# Side-chain changes in a minibinder against CheA

The target is the CheA signal transduction histidine kinase from Pseudomonas, possibly a single domain of it.

Target sequence: MFNGKTRPLALADFLIEAQVLLTTAEECLSHLKLIHDDEDAINCMLGTLSKLERRAKALAITPVAGFCRALRALLKQANSLGTLRDKTVATLRDCFSLLAWQVELIDLKTGQLVLDDTEQVMLIATFAAQIGAPSGPPMANE

Starting binder: PPRELLSPEDRERLERRERFDRTLEELERARQEFMRIYEAYRGTRSRREKERYIREHDEVKKEMWRVQMAFVRAN

Predicted structure:
Amino acid sequence: MFNGKTRPLALADFLIEAQVLLTTAEECLSHLKLIHDDEDAINCMLGTLSKLERRAKALAITPVAGFCRALRALLKQANSLGTLRDKTVATLRDCFSLLAWQVELIDLKTGQLVLDDTEQVMLIATFAAQIGAPSGPPMANE
Amino acid sequence: PPRELLSPEDRERLERRERFDRTLEELERARQEFMRIYEAYRGTRSRREKERYIREHDEVKKEMWRVQMAFVRAN
Repeated sequence: MFNGKTRPLALADFLIEAQVLLTTAEECLSHLKLIHDDEDAINCMLGTLSKLERRAKALAITPVAGFCRALRALLKQANSLGTLRDKTVATLRDCFSLLAWQVELIDLKTGQLVLDDTEQVMLIATFAAQIGAPSGPPMANE
Repeated sequence: PPRELLSPEDRERLERRERFDRTLEELERARQEFMRIYEAYRGTRSRREKERYIREHDEVKKEMWRVQMAFVRAN
């Protein structure tokens, strides 16, 4: 769904929106470093991931949508289990940093992210292990 | 045909197309620079080198933001 825009322009709008959302997430992460059960910060980050997932899916940016979905599921579990600690917050920060890298690497003519998923899989497995979840939820469209 | 022979409407359309192509090419060059830094980051095992690439990424993000905004504003 490009809302009457060319694909490169729609993707550029997505990149700008994503960078604003990821900046908001960095602010929420700074609060989580201080207060690991800050519900407002956790809900802010869940909302950010949900919006990124929806926008990436609408533009068929499957690797980004799948990563957001998996990370959102794990963050929900961590919140429910009460298992966010310094180590898990650090891994969560690494996940958002990877997402920021990947968003900027999307080809604006094709919408493709031509990267293997090695870093995504490793970070999701690490986060899942740290929060006591089974080997992370499946990433959609892998 | 030569630009001076085009109707005002056709000249404007050509100028929009040229601006779109030029600004999209600037975005592509910036993306390629991010790709270079990212691949270097992935390829190093040294924590010191990874930290250096993270700092380099932070610096290039400012330029990417500027280029992205210029593309959207122009088109």

All structures and outcomes here are computed predictions, and none comes from a laboratory measurement.

## Around the target's Trp101 and Glu119

Round 1 makes Y38I and H57F in the starting design, the initial reference, and predicted affinity falls sharply. In the reference, Tyr38 on binder helix 1 lies against the target's Leu98, Trp101, Leu105 and Leu115, while His57 on helix 2 touches Trp101 and hydrogen-bonds to Glu104. The variant has no reliable modelled placement, and the pairing hides what each change costs.

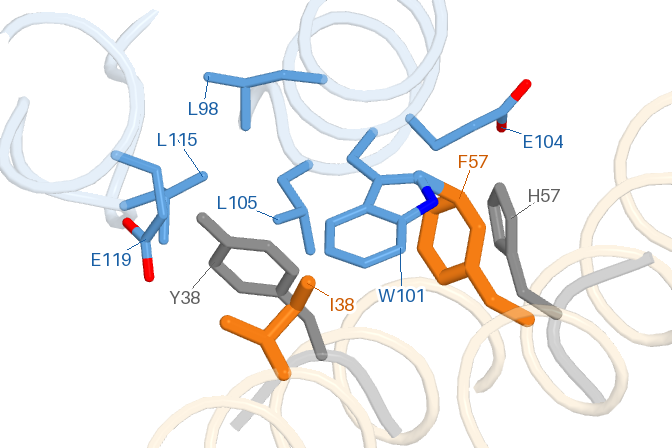
Y38I and H57F near target Trp101, Glu104 and Leu105, with old side chains gray, new ones orange and target residues blue. Dashes in these pictures mark polar contacts in a single prediction; some don't hold up in repeat predictions, and the text doesn't count them.

Round 2 tries Y38M alone and gives a large predicted loss. Methionine is hydrophobic, yet the binder no longer settles convincingly on the target. The patch formed by the target's tryptophan and leucines probably favors tyrosine's broad, rigid ring over a thin, flexible chain.

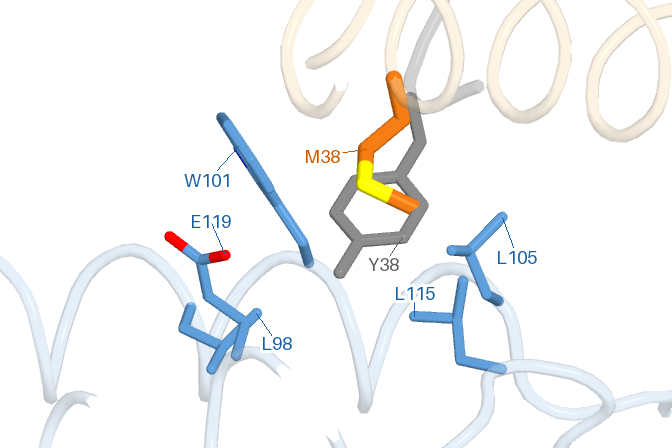
Y38M among target Leu98, Trp101, Leu105 and Leu115.

With R47G and H57M in round 3, the modelled interface deteriorates severely. Binder Arg47, on helix 2, has no lasting target contact, but glycine could destabilize that helix. Methionine, meanwhile, cannot donate histidine's hydrogen bond to target Glu104. Without a dependable model of the complex, either explanation remains open.

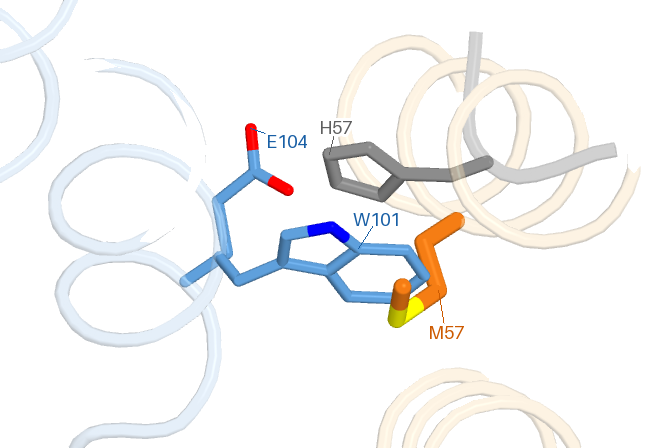
H57M overlaid on the reference pose beside target Trp101 and Glu104.

Round 4 combines F34Y and Y38S, and the variant is inferior by the score. Binder Phe34, on helix 1, rests against target Glu104 in the reference, but the variant's placement is uncertain. Shrinking Tyr38 to a small polar serine plausibly removes useful packing, though the hydroxyl added at position 34 may also matter.

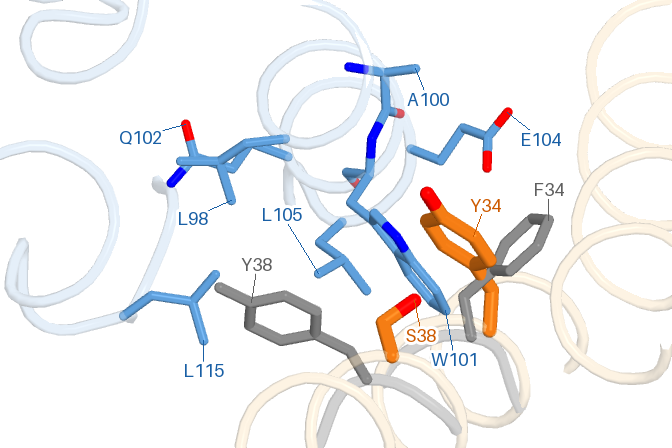
F34Y and Y38S overlaid on the reference pose near target Trp101, Glu104 and Leu105.

R42H, in round 5, is predicted to weaken binding. Arg42 on binder helix 1 forms salt bridges with the target's Asp116 and Glu119, whereas histidine only grazes Glu119. This acidic pair appears to need the reach and positive charge that the shorter, mostly neutral histidine lacks.

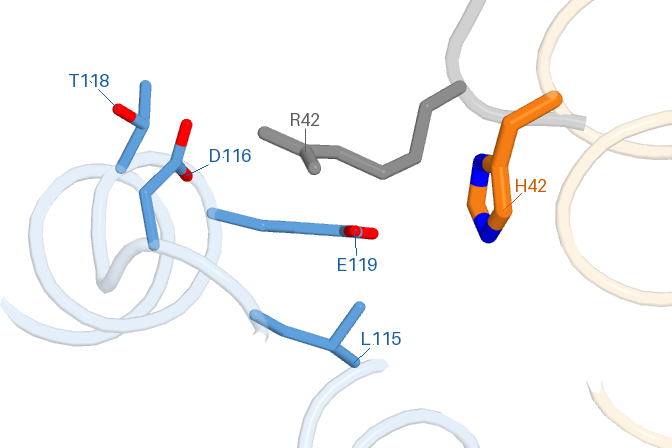
R42H beside target Asp116 and Glu119.

## The target's helix end and adjoining loop

Round 6 introduces R31Y, and predicted affinity falls steeply. Arg31 on binder helix 1 hydrogen-bonds to the backbone of target Leu105 and lies along Leu105 and Asp107. With tyrosine, no trustworthy arrangement emerges. A flexible, positive side chain may suit this spot because backbone carbonyls are exposed where a helix ends, and an aspartate is close by.

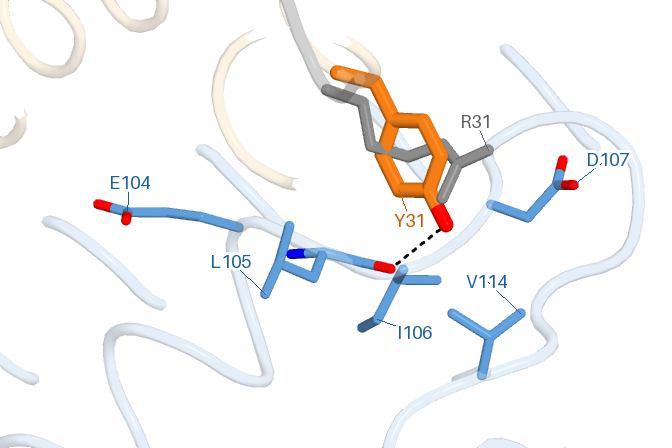
R31Y near target Leu105, Ile106 and Asp107.

Round 7 pairs L24Q with R31F, for a large predicted loss. Leu24 on binder helix 1 normally meets the target's Pro8, Leu108 and Lys109, but this variant cannot be placed with confidence. Glutamine makes a packing residue polar, and phenylalanine cannot supply arginine's hydrogen bond, so both could contribute.

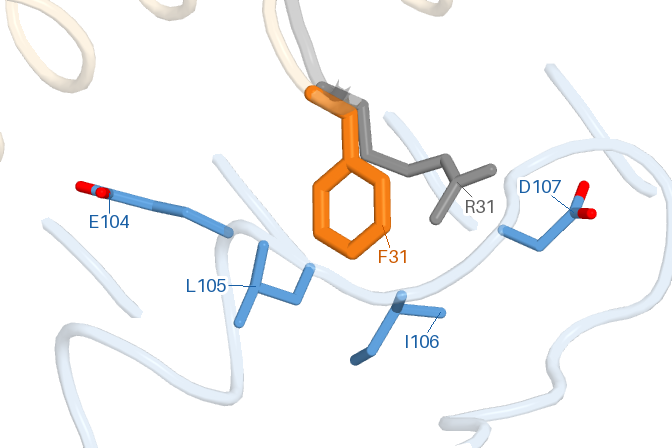
R31F overlaid on the reference pose near target Leu105 and Asp107.

## Facing the target's Glu104 and Trp101

Round 8 makes M64K, and predicted affinity rises. Met64 on binder helix 2 hardly reaches target Glu104, while lysine lies against it and forms a salt bridge, the likely source of the gain. Binder Phe34 also picks up target Trp101 and Leu105, although binder His57 loses its hydrogen bond to Glu104. This variant becomes the reference.

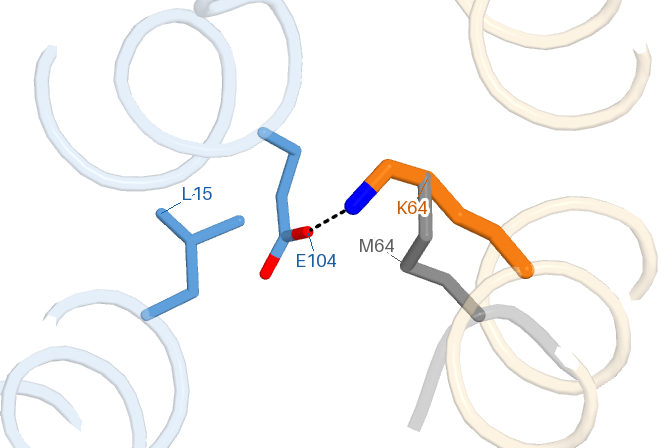
M64K beside target Glu104 and Leu15.

Y41E, in round 9, is far inferior by the score. Tyr41 on binder helix 1 leans on target Trp101, and with glutamate the model finds no convincing complex. Trading an aromatic ring for a negative charge probably strips useful cover from the tryptophan.

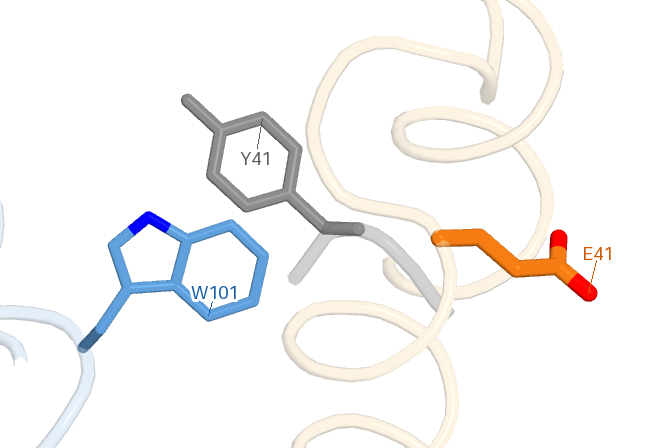
Y41E overlaid on the reference pose beside target Trp101.

Round 10 combines F34V and H57M, and the modelled interface improves. Binder Val34 keeps contact with target Trp101 and Leu105 but gives up Glu104, and Met57 touches Trp101 as histidine does. Methionine may suit that ring now that binder Lys64 partners Glu104, but the contacts show no clear gain and neither change is isolated. Both enter the reference.

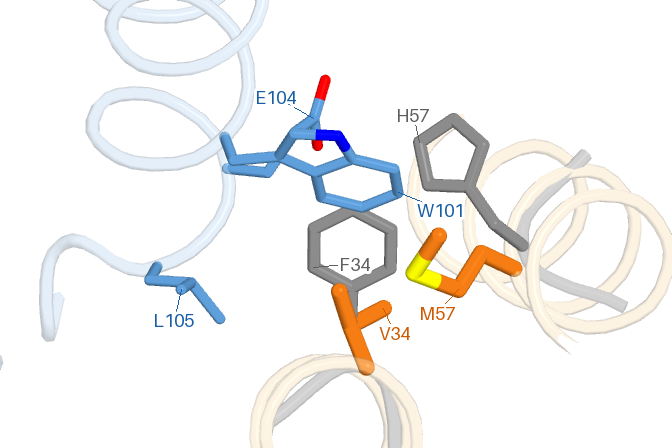
F34V and H57M near target Trp101, Glu104 and Leu105.

## Charges near the target's Lys109, Asp107 and Glu104

E25Q, in round 11, leaves predicted affinity about level. Glu25 on binder helix 1 has a salt bridge to target Lys109, and glutamine makes no persistent contact. The bridge seems to be worth little, as is common when water competes for both charges. The reference keeps Glu25.

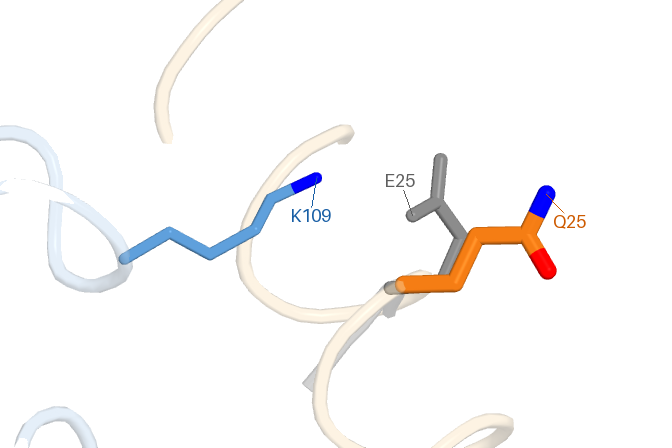
E25Q near target Lys109.

Round 12 tries E28V, which is predicted to weaken binding greatly. Glu28 on binder helix 1 sits near target Asp107, an apparent repulsion, while valine merely brushes Lys109. Binder Arg31, however, shifts its backbone hydrogen bonding from target Leu105 to Glu104 and Ile106. Glu28 may help orient that arginine, which would explain why removing a like charge can be costly.

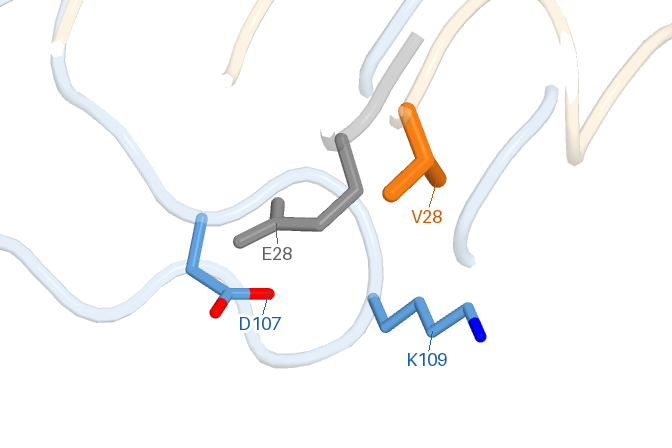
E28V near target Asp107 and Lys109.

Round 13 makes K64R, with essentially no predicted gain or loss. Arginine preserves the salt bridge to target Glu104 and adds a hydrogen bond to its backbone, while binder Gln68 loses target Leu15. Positive charge seems to matter more here than the group that carries it. Lys64 stays.

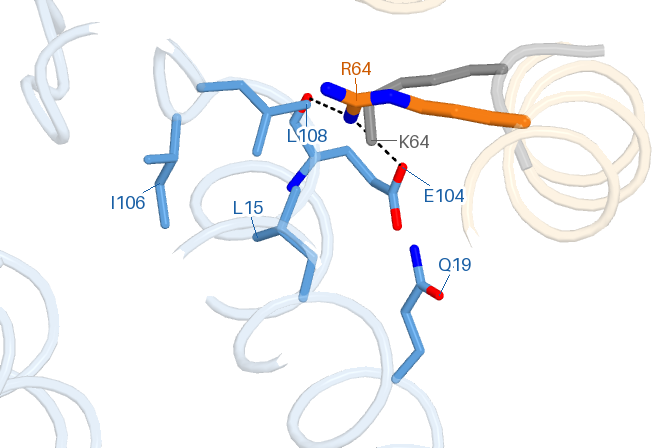
K64R near target Glu104, Leu15 and Gln19.

## Along the binder's first helix

Round 14 brings R17E and V34F together, for a predicted gain. Binder Arg17 has no regular partner, and Glu17 makes only a glancing contact with target Lys5, though their charges are complementary. The restored Phe34 spans target Glu104 as well as Trp101 and Leu105. Elsewhere, binder Leu24 gains target Leu108, and binder Ile54 gains Trp101. Either change could be responsible, and both are carried forward.

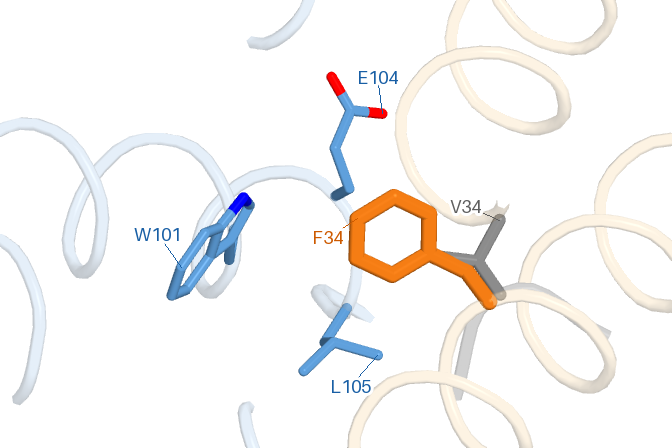
V34F against target Trp101, Glu104 and Leu105.

After R13E in round 15, the design is about equal to the reference by the score. Neither side chain at this helix 1 position holds a contact with the target, which probably explains why a charge reversal matters so little. The change is not kept.

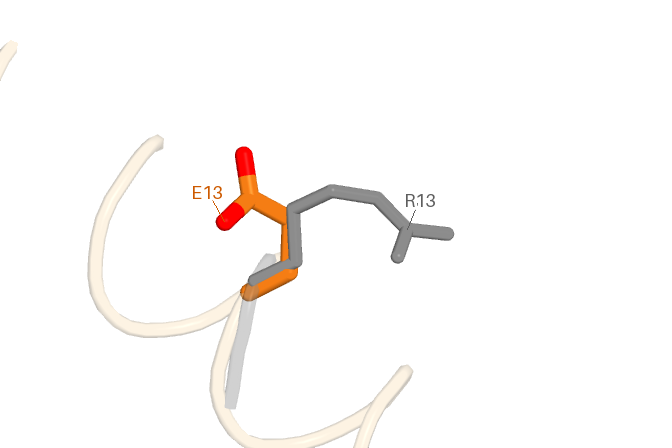
R13E, with no target residue near enough to draw.

Round 16 joins R31Y and K64R, and the modelled interface deteriorates badly. Binder Tyr31 retains the hydrogen bond to the backbone of target Leu105, and Arg64 engages Glu104 just as lysine does. Farther away, binder Phe20, Leu24 and Glu25 lose target Leu9, Leu108 and Lys109, respectively. Rounds 6 and 13 point to R31Y as the likelier cause, suggesting that the hydrogen bond alone does not replace arginine's charge and shape.

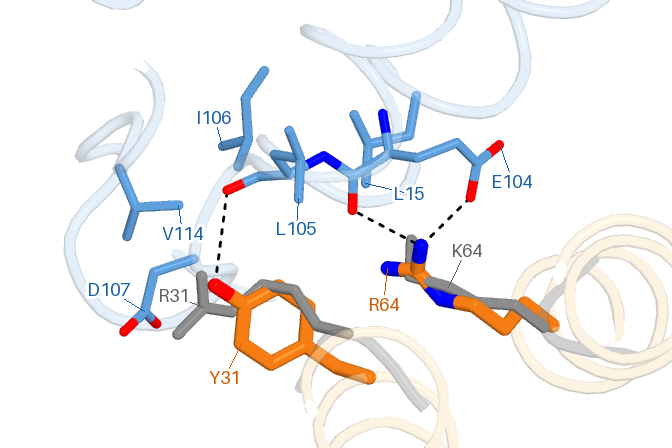
R31Y and K64R near target Glu104, Leu105, Ile106 and Asp107.

## The far end of helix 2 and the target's Leu108

Round 17 makes K61A and N75E, and predicted affinity holds roughly steady. On binder helix 2, Ala61 still touches target Glu104, and the terminal Glu75 meets target Leu9 as asparagine does. The contacts of binder Leu24 with Leu108 and Glu25 with Lys109 drop out at no evident net cost. Neither change is retained.

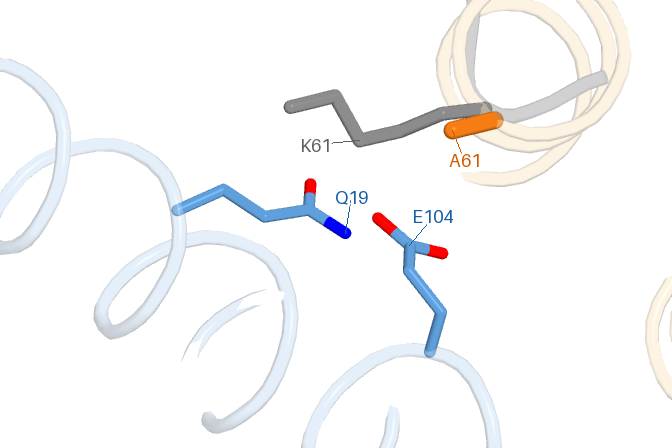
K61A near target Gln19 and Glu104.

F71Y, in round 18, is predicted to strengthen binding. Phe71 on binder helix 2 sits against the target's Pro8, Leu9 and Ala12, yet tyrosine keeps no stable contact. Binder Phe20 gains Ala12 and Gln68 gains a hydrogen bond to target Gln19, while binder Leu24 loses Pro8 and Val72 loses Ala12. The helices may seat a little differently, but the contacts do not clearly explain the result. Tyr71 joins the reference.

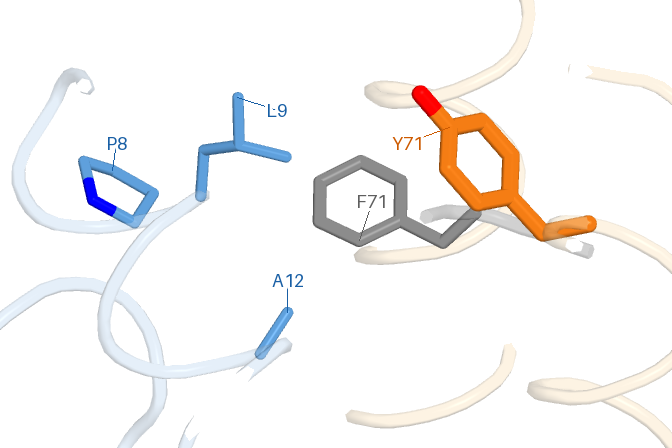
F71Y near target Pro8, Leu9 and Ala12.

Round 19 introduces L27N, and predicted affinity falls. Both side chains reach target Leu108 from binder helix 1, but a polar amide is probably a poorer partner for that leucine. Binder Phe20 also loses target Leu9 and Ala12, and a new salt bridge from Arg31 to target Asp107 does not compensate. Leu27 stays.

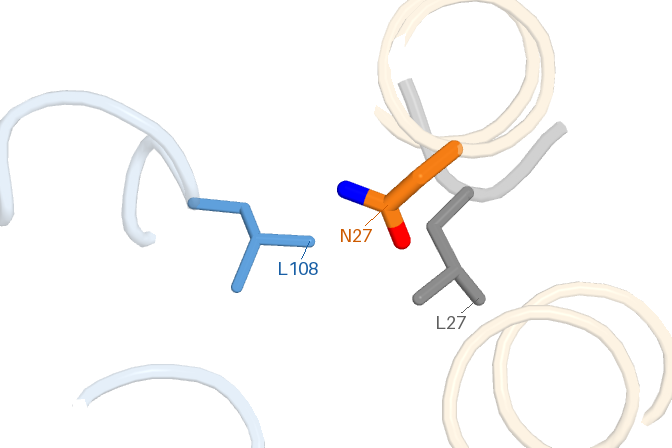
L27N beside target Leu108.

## The whole interface

The best design overall comes from round 18 and differs from the start by R17E, H57M, M64K and F71Y. It is far superior to the start by the score, and its interface is modelled with confidence.

Final binder: PPRELLSPEDRERLEREERFDRTLEELERARQEFMRIYEAYRGTRSRREKERYIREMDEVKKEKWRVQMAYVRAN

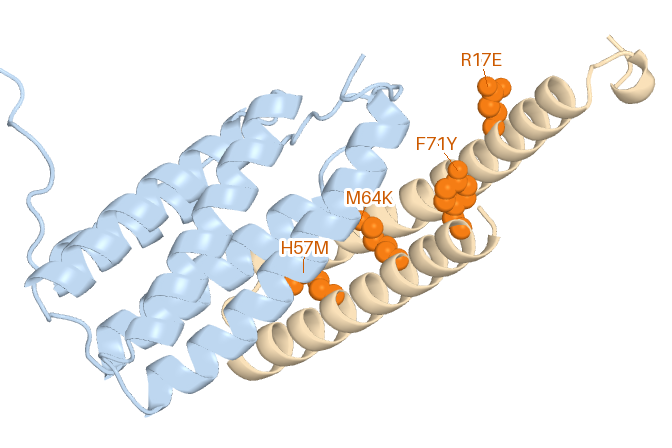
The final complex, with the target pale blue, the binder pale orange and side chains that differ from the start as orange spheres.

The predictions favor a binder that covers the target's Trp101 and neighboring leucines with aromatic and hydrophobic side chains. Tyr38 and Tyr41 have the clearest support, while Phe34 and Met57 are tested only in paired changes. A nonpolar residue at binder position 27 is preferred against target Leu108. Binder Phe20, Trp65, Gln68 and Met69 cover the target's first helix but are never varied. Nearby, tyrosine is favored over phenylalanine at position 71, for unclear reasons.

Around this core, the predictions favor long, positive binder side chains: Arg31 at the backbone of target Leu105, Arg42 at Asp116 and Glu119, and lysine or arginine at position 64 facing Glu104. Binder positions 13, 25, 61 and 75 tolerate the changes tried.

The changes to avoid, by these predictions, are removing the rings at binder positions 38 and 41, putting an aromatic residue at 31, replacing Arg42 with histidine and making position 27 polar. Valine in place of Glu28 is also disfavored, even though that glutamate sits beside a like charge on the target.